The target is a ferredoxin from Myxococcia: MTKLRFEPSGYEVEISTGSRLVDVTDEHPRADVPYSCRSASCGSCRVKVVEGAEGLSEADEDEIDVLDIFGNEDGVRLCCQITMVKDVPRLVLEVVDPD

The starting design is an 88-residue minibinder: NHEFEIIFKKLLNSNSVKEQIKYLKELKEILKSGKDASFLEYFDEALVAAIALYKETKNKELREAIRELIIAFDKLKFRLWKRIKAQQ

The binder meets the target with its third and fourth helices. Helix 3 lies against the target's loop residues Ser41 and Cys42 and reaches Ile69 on a nearby helix. Helix 4 runs from the target's Ile69 and Phe70, past Arg46, to the loops carrying Asp32, Pro34, Asp97 and Pro98.

All structures and outcomes here are computed predictions, plausible but untested by experiment. Each trial makes one or more swaps in the template, the best design up to that point, and is compared with it.

## Trial 1: I51E

With I51E, the modelled interface deteriorates sharply. The binder's Ile51, on helix 3, rests against the target's Cys42 and Ile69. Glutamate keeps these neighbors and adds a hydrogen bond to the Cys42 backbone, while the binder's Lys55 reaches the target's Asp65. Those gains probably cannot pay for partly burying a charge in a nonpolar spot.

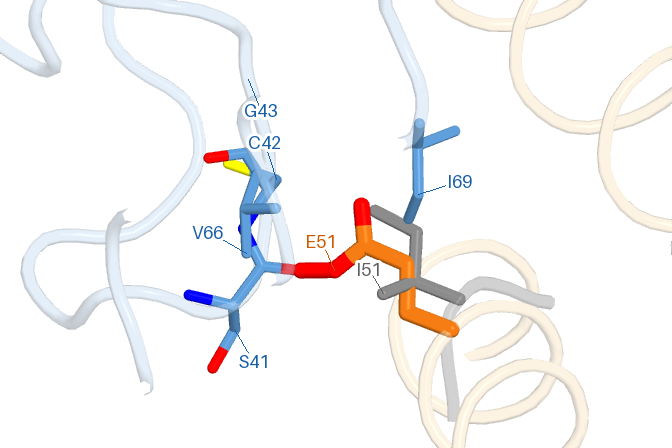
I51E near the target's Cys42 and Ile69, with the old side chain in gray, the new one in orange and target residues in blue. Only one of the repeated predictions is pictured each time, with dashes for its possible hydrogen bonds; only those that persist from model to model count as bonds in the text.

## Trial 2: I51M+D74Y+K85V

I51M+D74Y+K85V ranks far lower. Met51 trades the target's Cys42 for Val66. On helix 4, Tyr74 gives up aspartate's salt bridge to the target's Arg46 and lies along Cys42, Gly43 and Ser44, hydrogen-bonding to the Gly43 backbone. Val85 loses lysine's salt bridge to the target's Asp32. The broken charge pairs may matter, although the binder's Lys55 gains one with the target's Asp62, and no swap can be blamed alone.

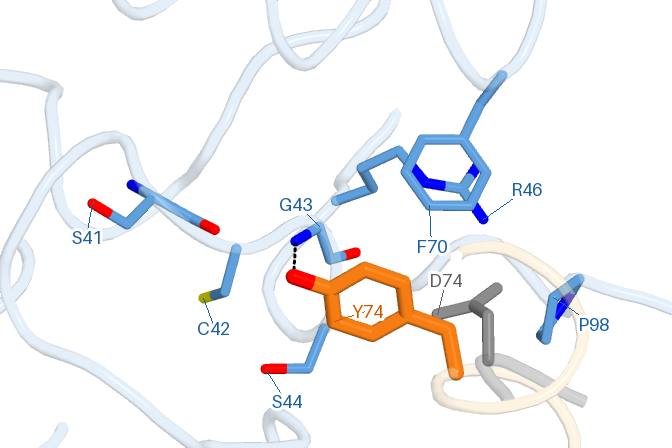
D74Y among the target's Gly43, Ser44, Arg46 and Phe70.

## Trial 3: R67F

R67F is predicted to impair binding severely. The binder's Arg67, on helix 4, hydrogen-bonds to the backbone of the target's Ile69. A phenyl ring has no donor to offer, and the variant cannot be placed reliably on the target, suggesting that this bond helps anchor the binder.

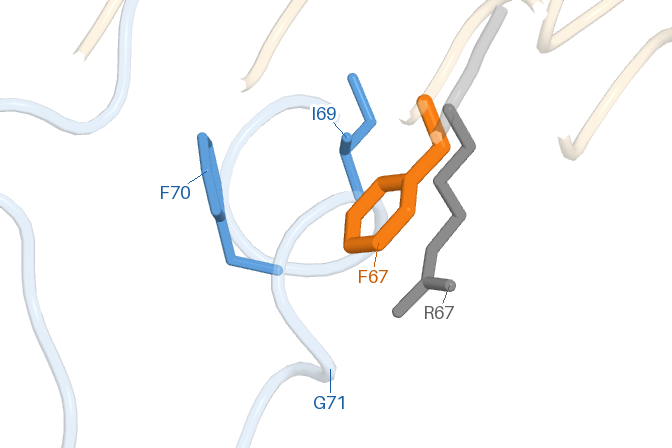
R67F beside the target's Ile69, Phe70 and Gly71.

## Trial 4: I70L

Although I70L only moves a branch point, it ranks much lower. Both side chains touch the target's Ile69 and Phe70, and the binder's Lys77 even gains contact with the target's Ser44. The contacts do not explain the drop; isoleucine's shape may simply fit better.

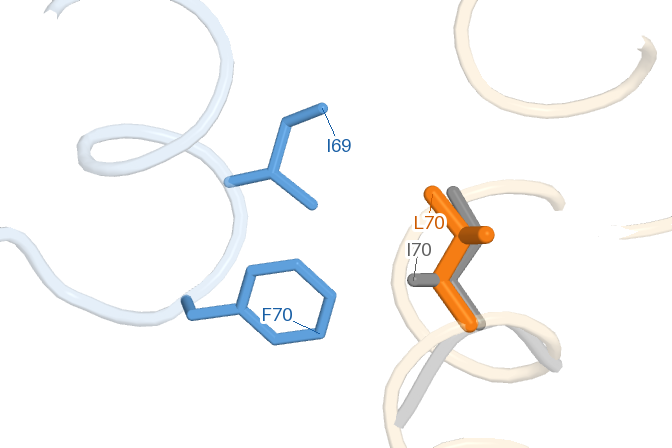
I70L against the target's Ile69 and Phe70.

## Trial 5: F43Y+D44E+L47Q

The modelled interface improves with F43Y+D44E+L47Q, all on helix 3. Neither Phe43 nor Asp44 had a steady partner. Now Tyr43 touches the target's Ser36 and hydrogen-bonds to Ser44, the longer Glu44 reaches Cys37, and Gln47 keeps leucine's contact with Cys42. The binder's Lys77 also bonds to the backbone of the target's Tyr35.

Polar groups with enough reach plausibly suit this serine-rich loop, though the credit cannot be divided. All three swaps enter the template.

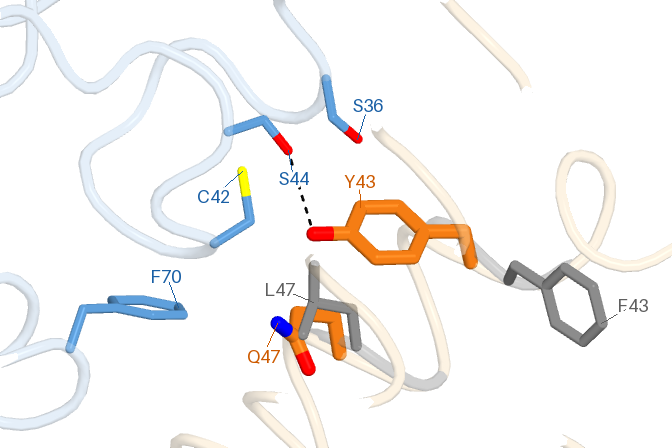
L47Q and F43Y near the target's Ser36, Cys42 and Ser44.

## Trial 6: Q47F

Q47F ranks lower. Phenylalanine keeps glutamine's contact with the target's Cys42 and adds Phe70, but the binder's Tyr43 loses its hydrogen bond to the target's Ser44. The ring may crowd its polar neighbor out of position.

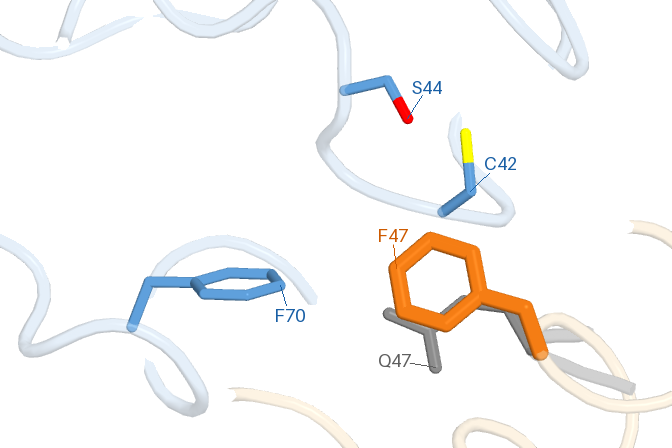
Q47F with the target's Cys42, Ser44 and Phe70.

## Trial 7: Y43L+K55A+R67N

Predicted binding suffers greatly with Y43L+K55A+R67N, and no dependable arrangement of the complex emerges. Leu43 lacks the hydroxyl that bonded to the target's Ser44, and Ala55 replaces a lysine that only grazed Asp65 and Val66. Asn67 can donate a hydrogen bond but may be too short to reach the target's Ile69 backbone. Trial 3 makes that swap a suspect, without isolating it.

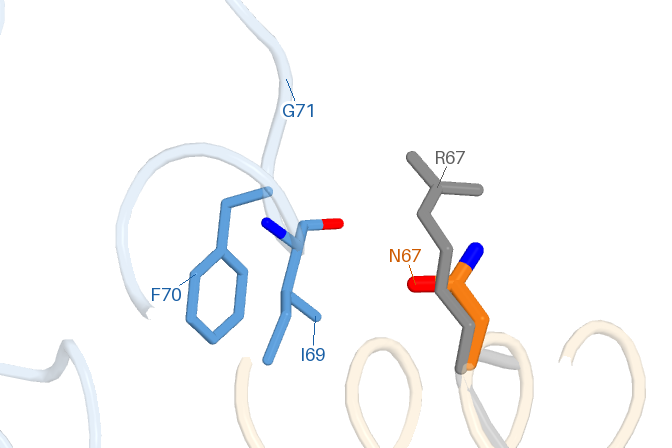
R67N, with the variant laid onto the template's pose, near the target's Ile69, Phe70 and Gly71.

## Trial 8: E44Y

The modelled interface deteriorates with E44Y. Tyrosine adds the target's Ser36 to glutamate's contact with Cys37, but its neighbors shift. The binder's Tyr43 loses its bond to the target's Ser44, Gln47 leaves Cys42, and Lys77 exchanges the Tyr35 backbone for Ser36 and Ser44. A bulky ring seems to disturb the fit along this loop.

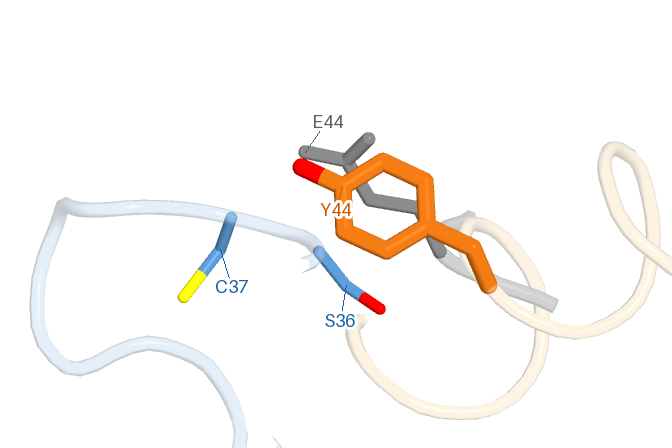
E44Y next to the target's Ser36 and Cys37.

## Trial 9: F78Y

F78Y leaves the ranking about level, so the template keeps Phe78. This helix 4 ring sits among the target's Pro34, Val95, Asp97 and Pro98. Tyrosine retains all but Val95, while the binder's Lys82 loses a salt bridge to the target's Asp97. Keeping a flat ring against the prolines may be what counts.

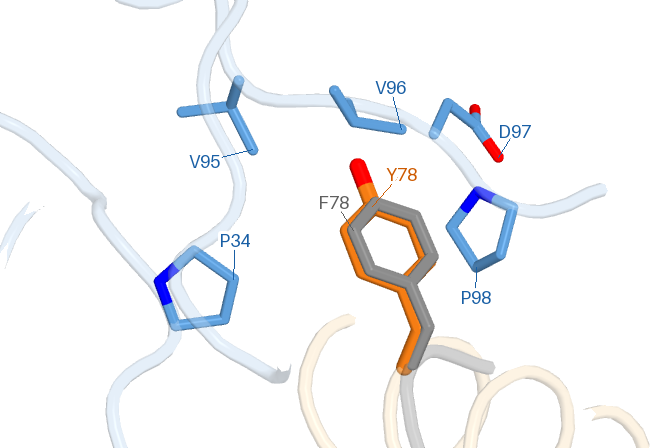
F78Y among the target's Pro34, Val95, Asp97 and Pro98.

## Trial 10: K85R

Predicted binding hardly changes with K85R. Near the end of helix 4, lysine and arginine both lie against the target's Asp32 and form a salt bridge with it. Either long, positive side chain appears adequate, and Lys85 stays.

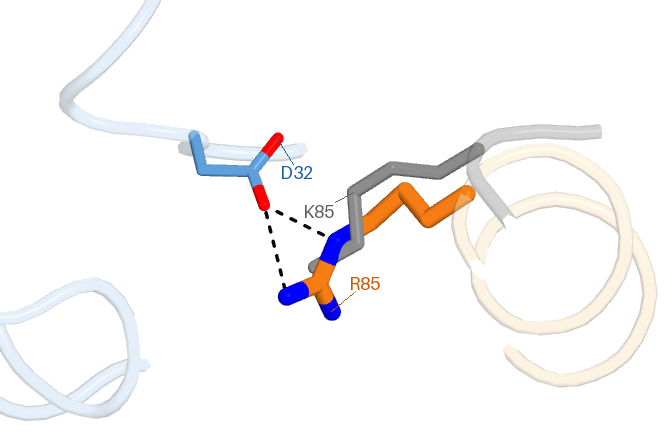
K85R facing the target's Asp32.

## Trial 11: V48T+K77R+F78V

V48T+K77R+F78V ranks below the template. Thr48 touches the target's Ser41 as valine did. Arg77 preserves lysine's bond to the target's Tyr35 backbone and adds contact with Pro34 and Ser44. Val78, however, reaches only Pro98, abandoning Pro34, Val95 and Asp97. The missing ring is the likeliest cause, though it was not tested separately.

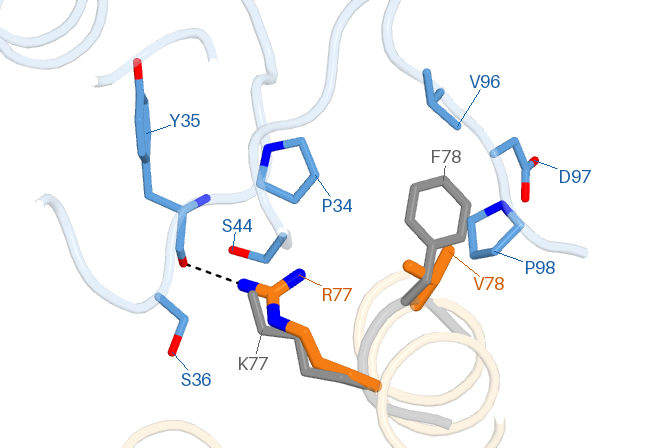
K77R and F78V near the target's Pro34, Tyr35, Ser44 and Pro98.

## Trial 12: E44A+Y54Q+I70P

E44A+Y54Q+I70P is expected to impair binding badly, and the binder's position on the target becomes uncertain. Ala44 shortens the side chain that reached the target's Cys37, Gln54 removes a ring that lay on Ile69, and Pro70 replaces the isoleucine against Ile69 and Phe70. Proline also lacks the backbone NH that a helix relies on, so it may distort helix 4, but any of these changes could contribute.

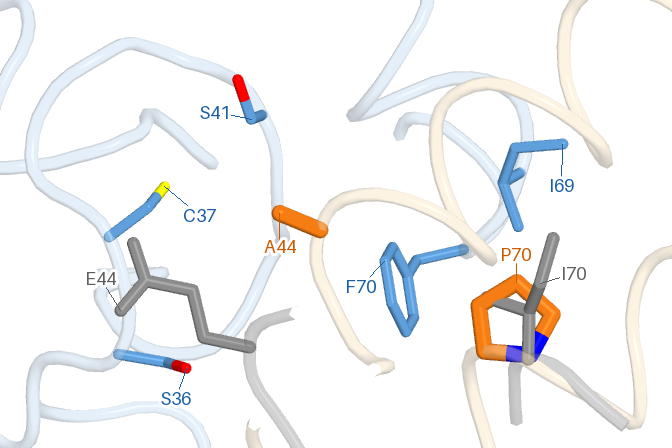
I70P and E44A with the target's Cys37, Ile69 and Phe70.

## Trial 13: E44W+D74L+K77F

With E44W+D74L+K77F, the modelled interface deteriorates. Trp44 meets the target's Ser36 instead of Cys37. Leu74 adds contact with the target's Gly43 and Ser44 but forfeits the Arg46 salt bridge. Phe77 rests against the target's Pro34, Tyr35 and Ser44, without lysine's backbone bond.

Helix 3 picks up contacts elsewhere, yet the binder's Tyr43 again loses its bond to the target's Ser44. The lost polar interactions may outweigh the extra packing, though the individual effects are entangled.

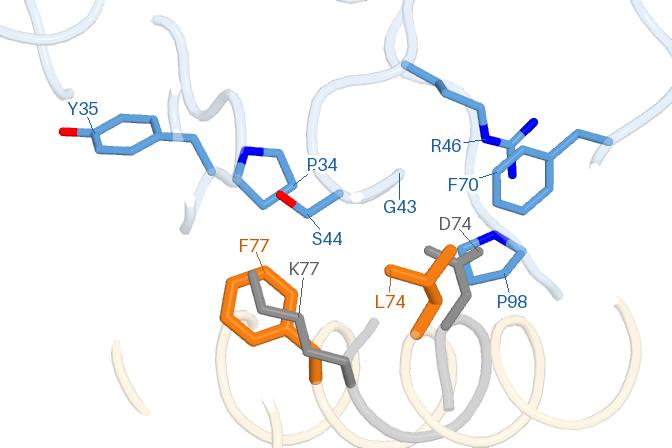
D74L and K77F near the target's Pro34, Tyr35, Ser44 and Arg46.

## Trial 14: K82R

K82R makes no real difference to the ranking. Arginine repeats the salt bridge that lysine makes from helix 4 to the target's Asp97, suggesting that charge matters more here than shape. The template retains Lys82.

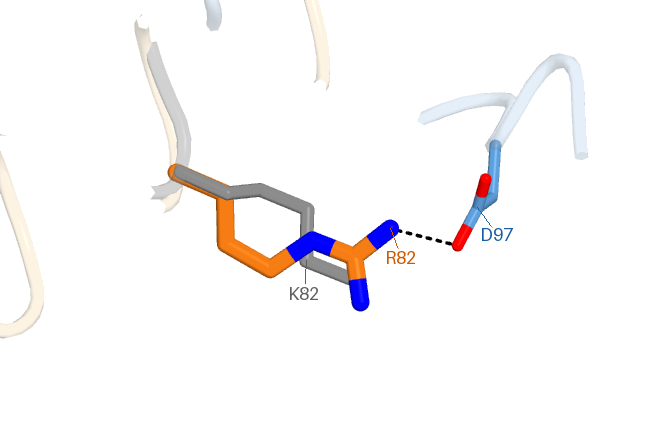
K82R opposite the target's Asp97.

## Trial 15: K77F

On its own, K77F is predicted to improve binding. Phenylalanine gives up the hydrogen bond to the target's Tyr35 backbone and settles against Ser44, while the binder's Glu44 gains a hydrogen bond to the target's Ser36. A rigid ring may fill this space better than a flexible, charged chain.

Phe77 joins the template. The loss in trial 13 therefore probably came from the accompanying swaps, or from the combination.

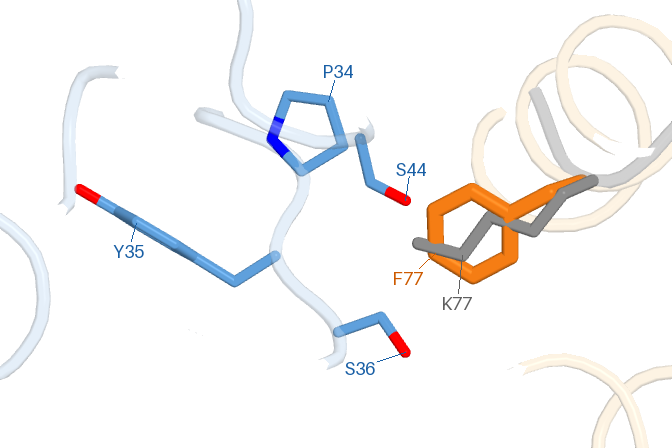
K77F beside the target's Tyr35, Ser36 and Ser44.

## Trial 16: I66L

The modelled interface is essentially unchanged by I66L. Neither side chain has a steady contact with the target from this spot on helix 4, which may be why the same exchange that was so costly at position 70 is harmless here. The binder keeps Ile66.

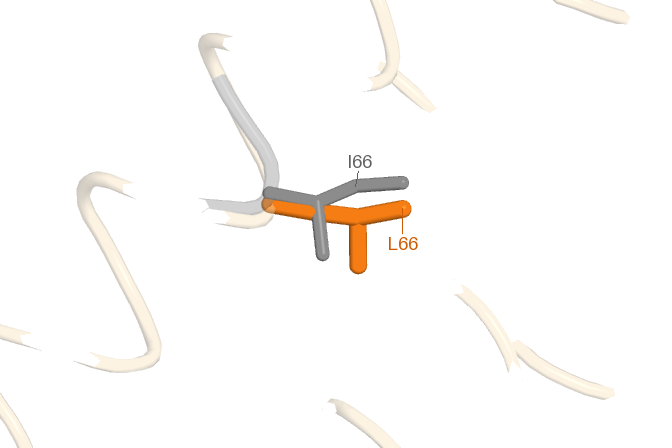
I66L, with no target residue close enough to be drawn.

## Trial 17: R67L

R67L ranks far below the template. Leucine is comfortable in a helix, but it cannot supply arginine's hydrogen bond to the target's Ile69 backbone. As with phenylalanine, the model finds no trustworthy placement, which strengthens the case for a long hydrogen-bond donor here.

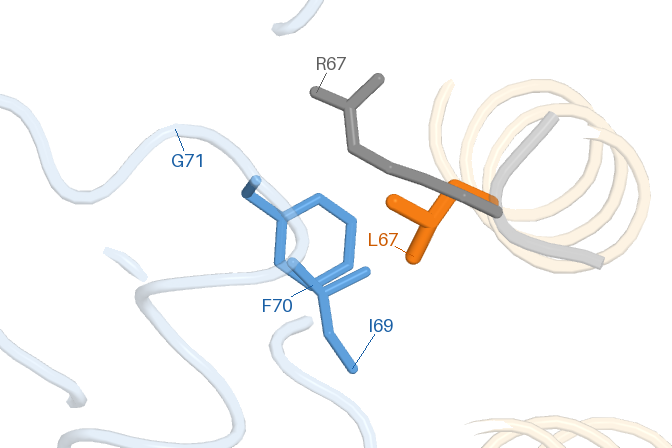
R67L, with the variant overlaid on the template's pose, near the target's Ile69, Phe70 and Gly71.

## Trial 18: R79Q

Predicted binding holds about steady with R79Q. Arginine on helix 4 forms a salt bridge with the target's terminal Asp99, and glutamine substitutes a hydrogen bond. A neutral polar partner seems sufficient at this edge, and Arg79 remains.

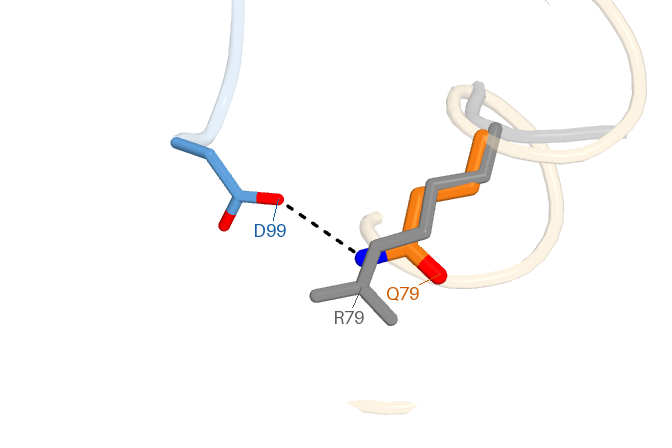
R79Q next to the target's Asp99.

## The final design

The best design overall carries F43Y+D44E+L47Q+K77F. It ranks higher than the start, and its interface is predicted with confidence.

Its sequence is: NHEFEIIFKKLLNSNSVKEQIKYLKELKEILKSGKDASFLEYYEEAQVAAIALYKETKNKELREAIRELIIAFDKLFFRLWKRIKAQQ

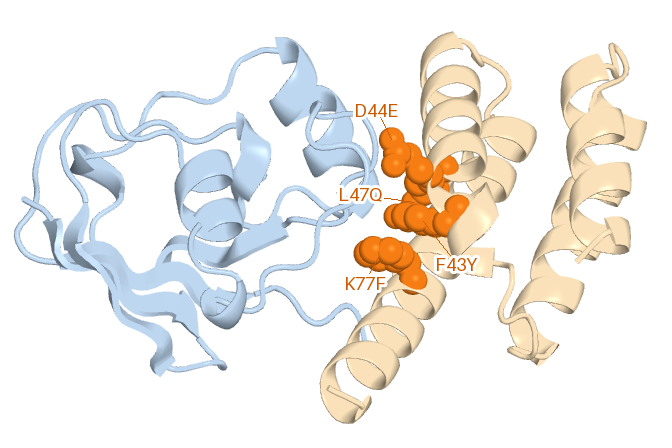
The whole final complex, with the target in pale blue, the binder in pale orange and the side chains that differ from the start as orange spheres.

## What this target wants

Around the target's Ile69 and Phe70, the predictions favor closely fitting nonpolar side chains and a long hydrogen-bond donor. The binder's Ile51 and Ile70 provide the packing, alongside Tyr54, and Arg67 bonds to the Ile69 backbone. Every variant altering position 51, 67 or 70 ranks far lower, so avoid a negative charge at 51, a nonpolar side chain at 67 and even leucine at 70.

Along the target's loop from Ser36 to Ser44, the model prefers the binder's polar trio of Tyr43, Glu44 and Gln47, with Phe77 against the target's Ser44. Rings at binder positions 44 or 47 are disfavored, and each variant with one loses the Tyr43 hydrogen bond.

Further along helix 4, the predictions support an aromatic residue at 78, either phenylalanine or tyrosine, against the target's Pro34 and Pro98, with Trp81 also meeting Pro34. The binder's Asp74 looks worth keeping opposite the target's Arg46, though it was only changed in combination. The acidic rim is more forgiving: lysine or arginine serves at binder positions 82 and 85, facing the target's Asp97 and Asp32, and arginine or glutamine serves at 79, facing Asp99.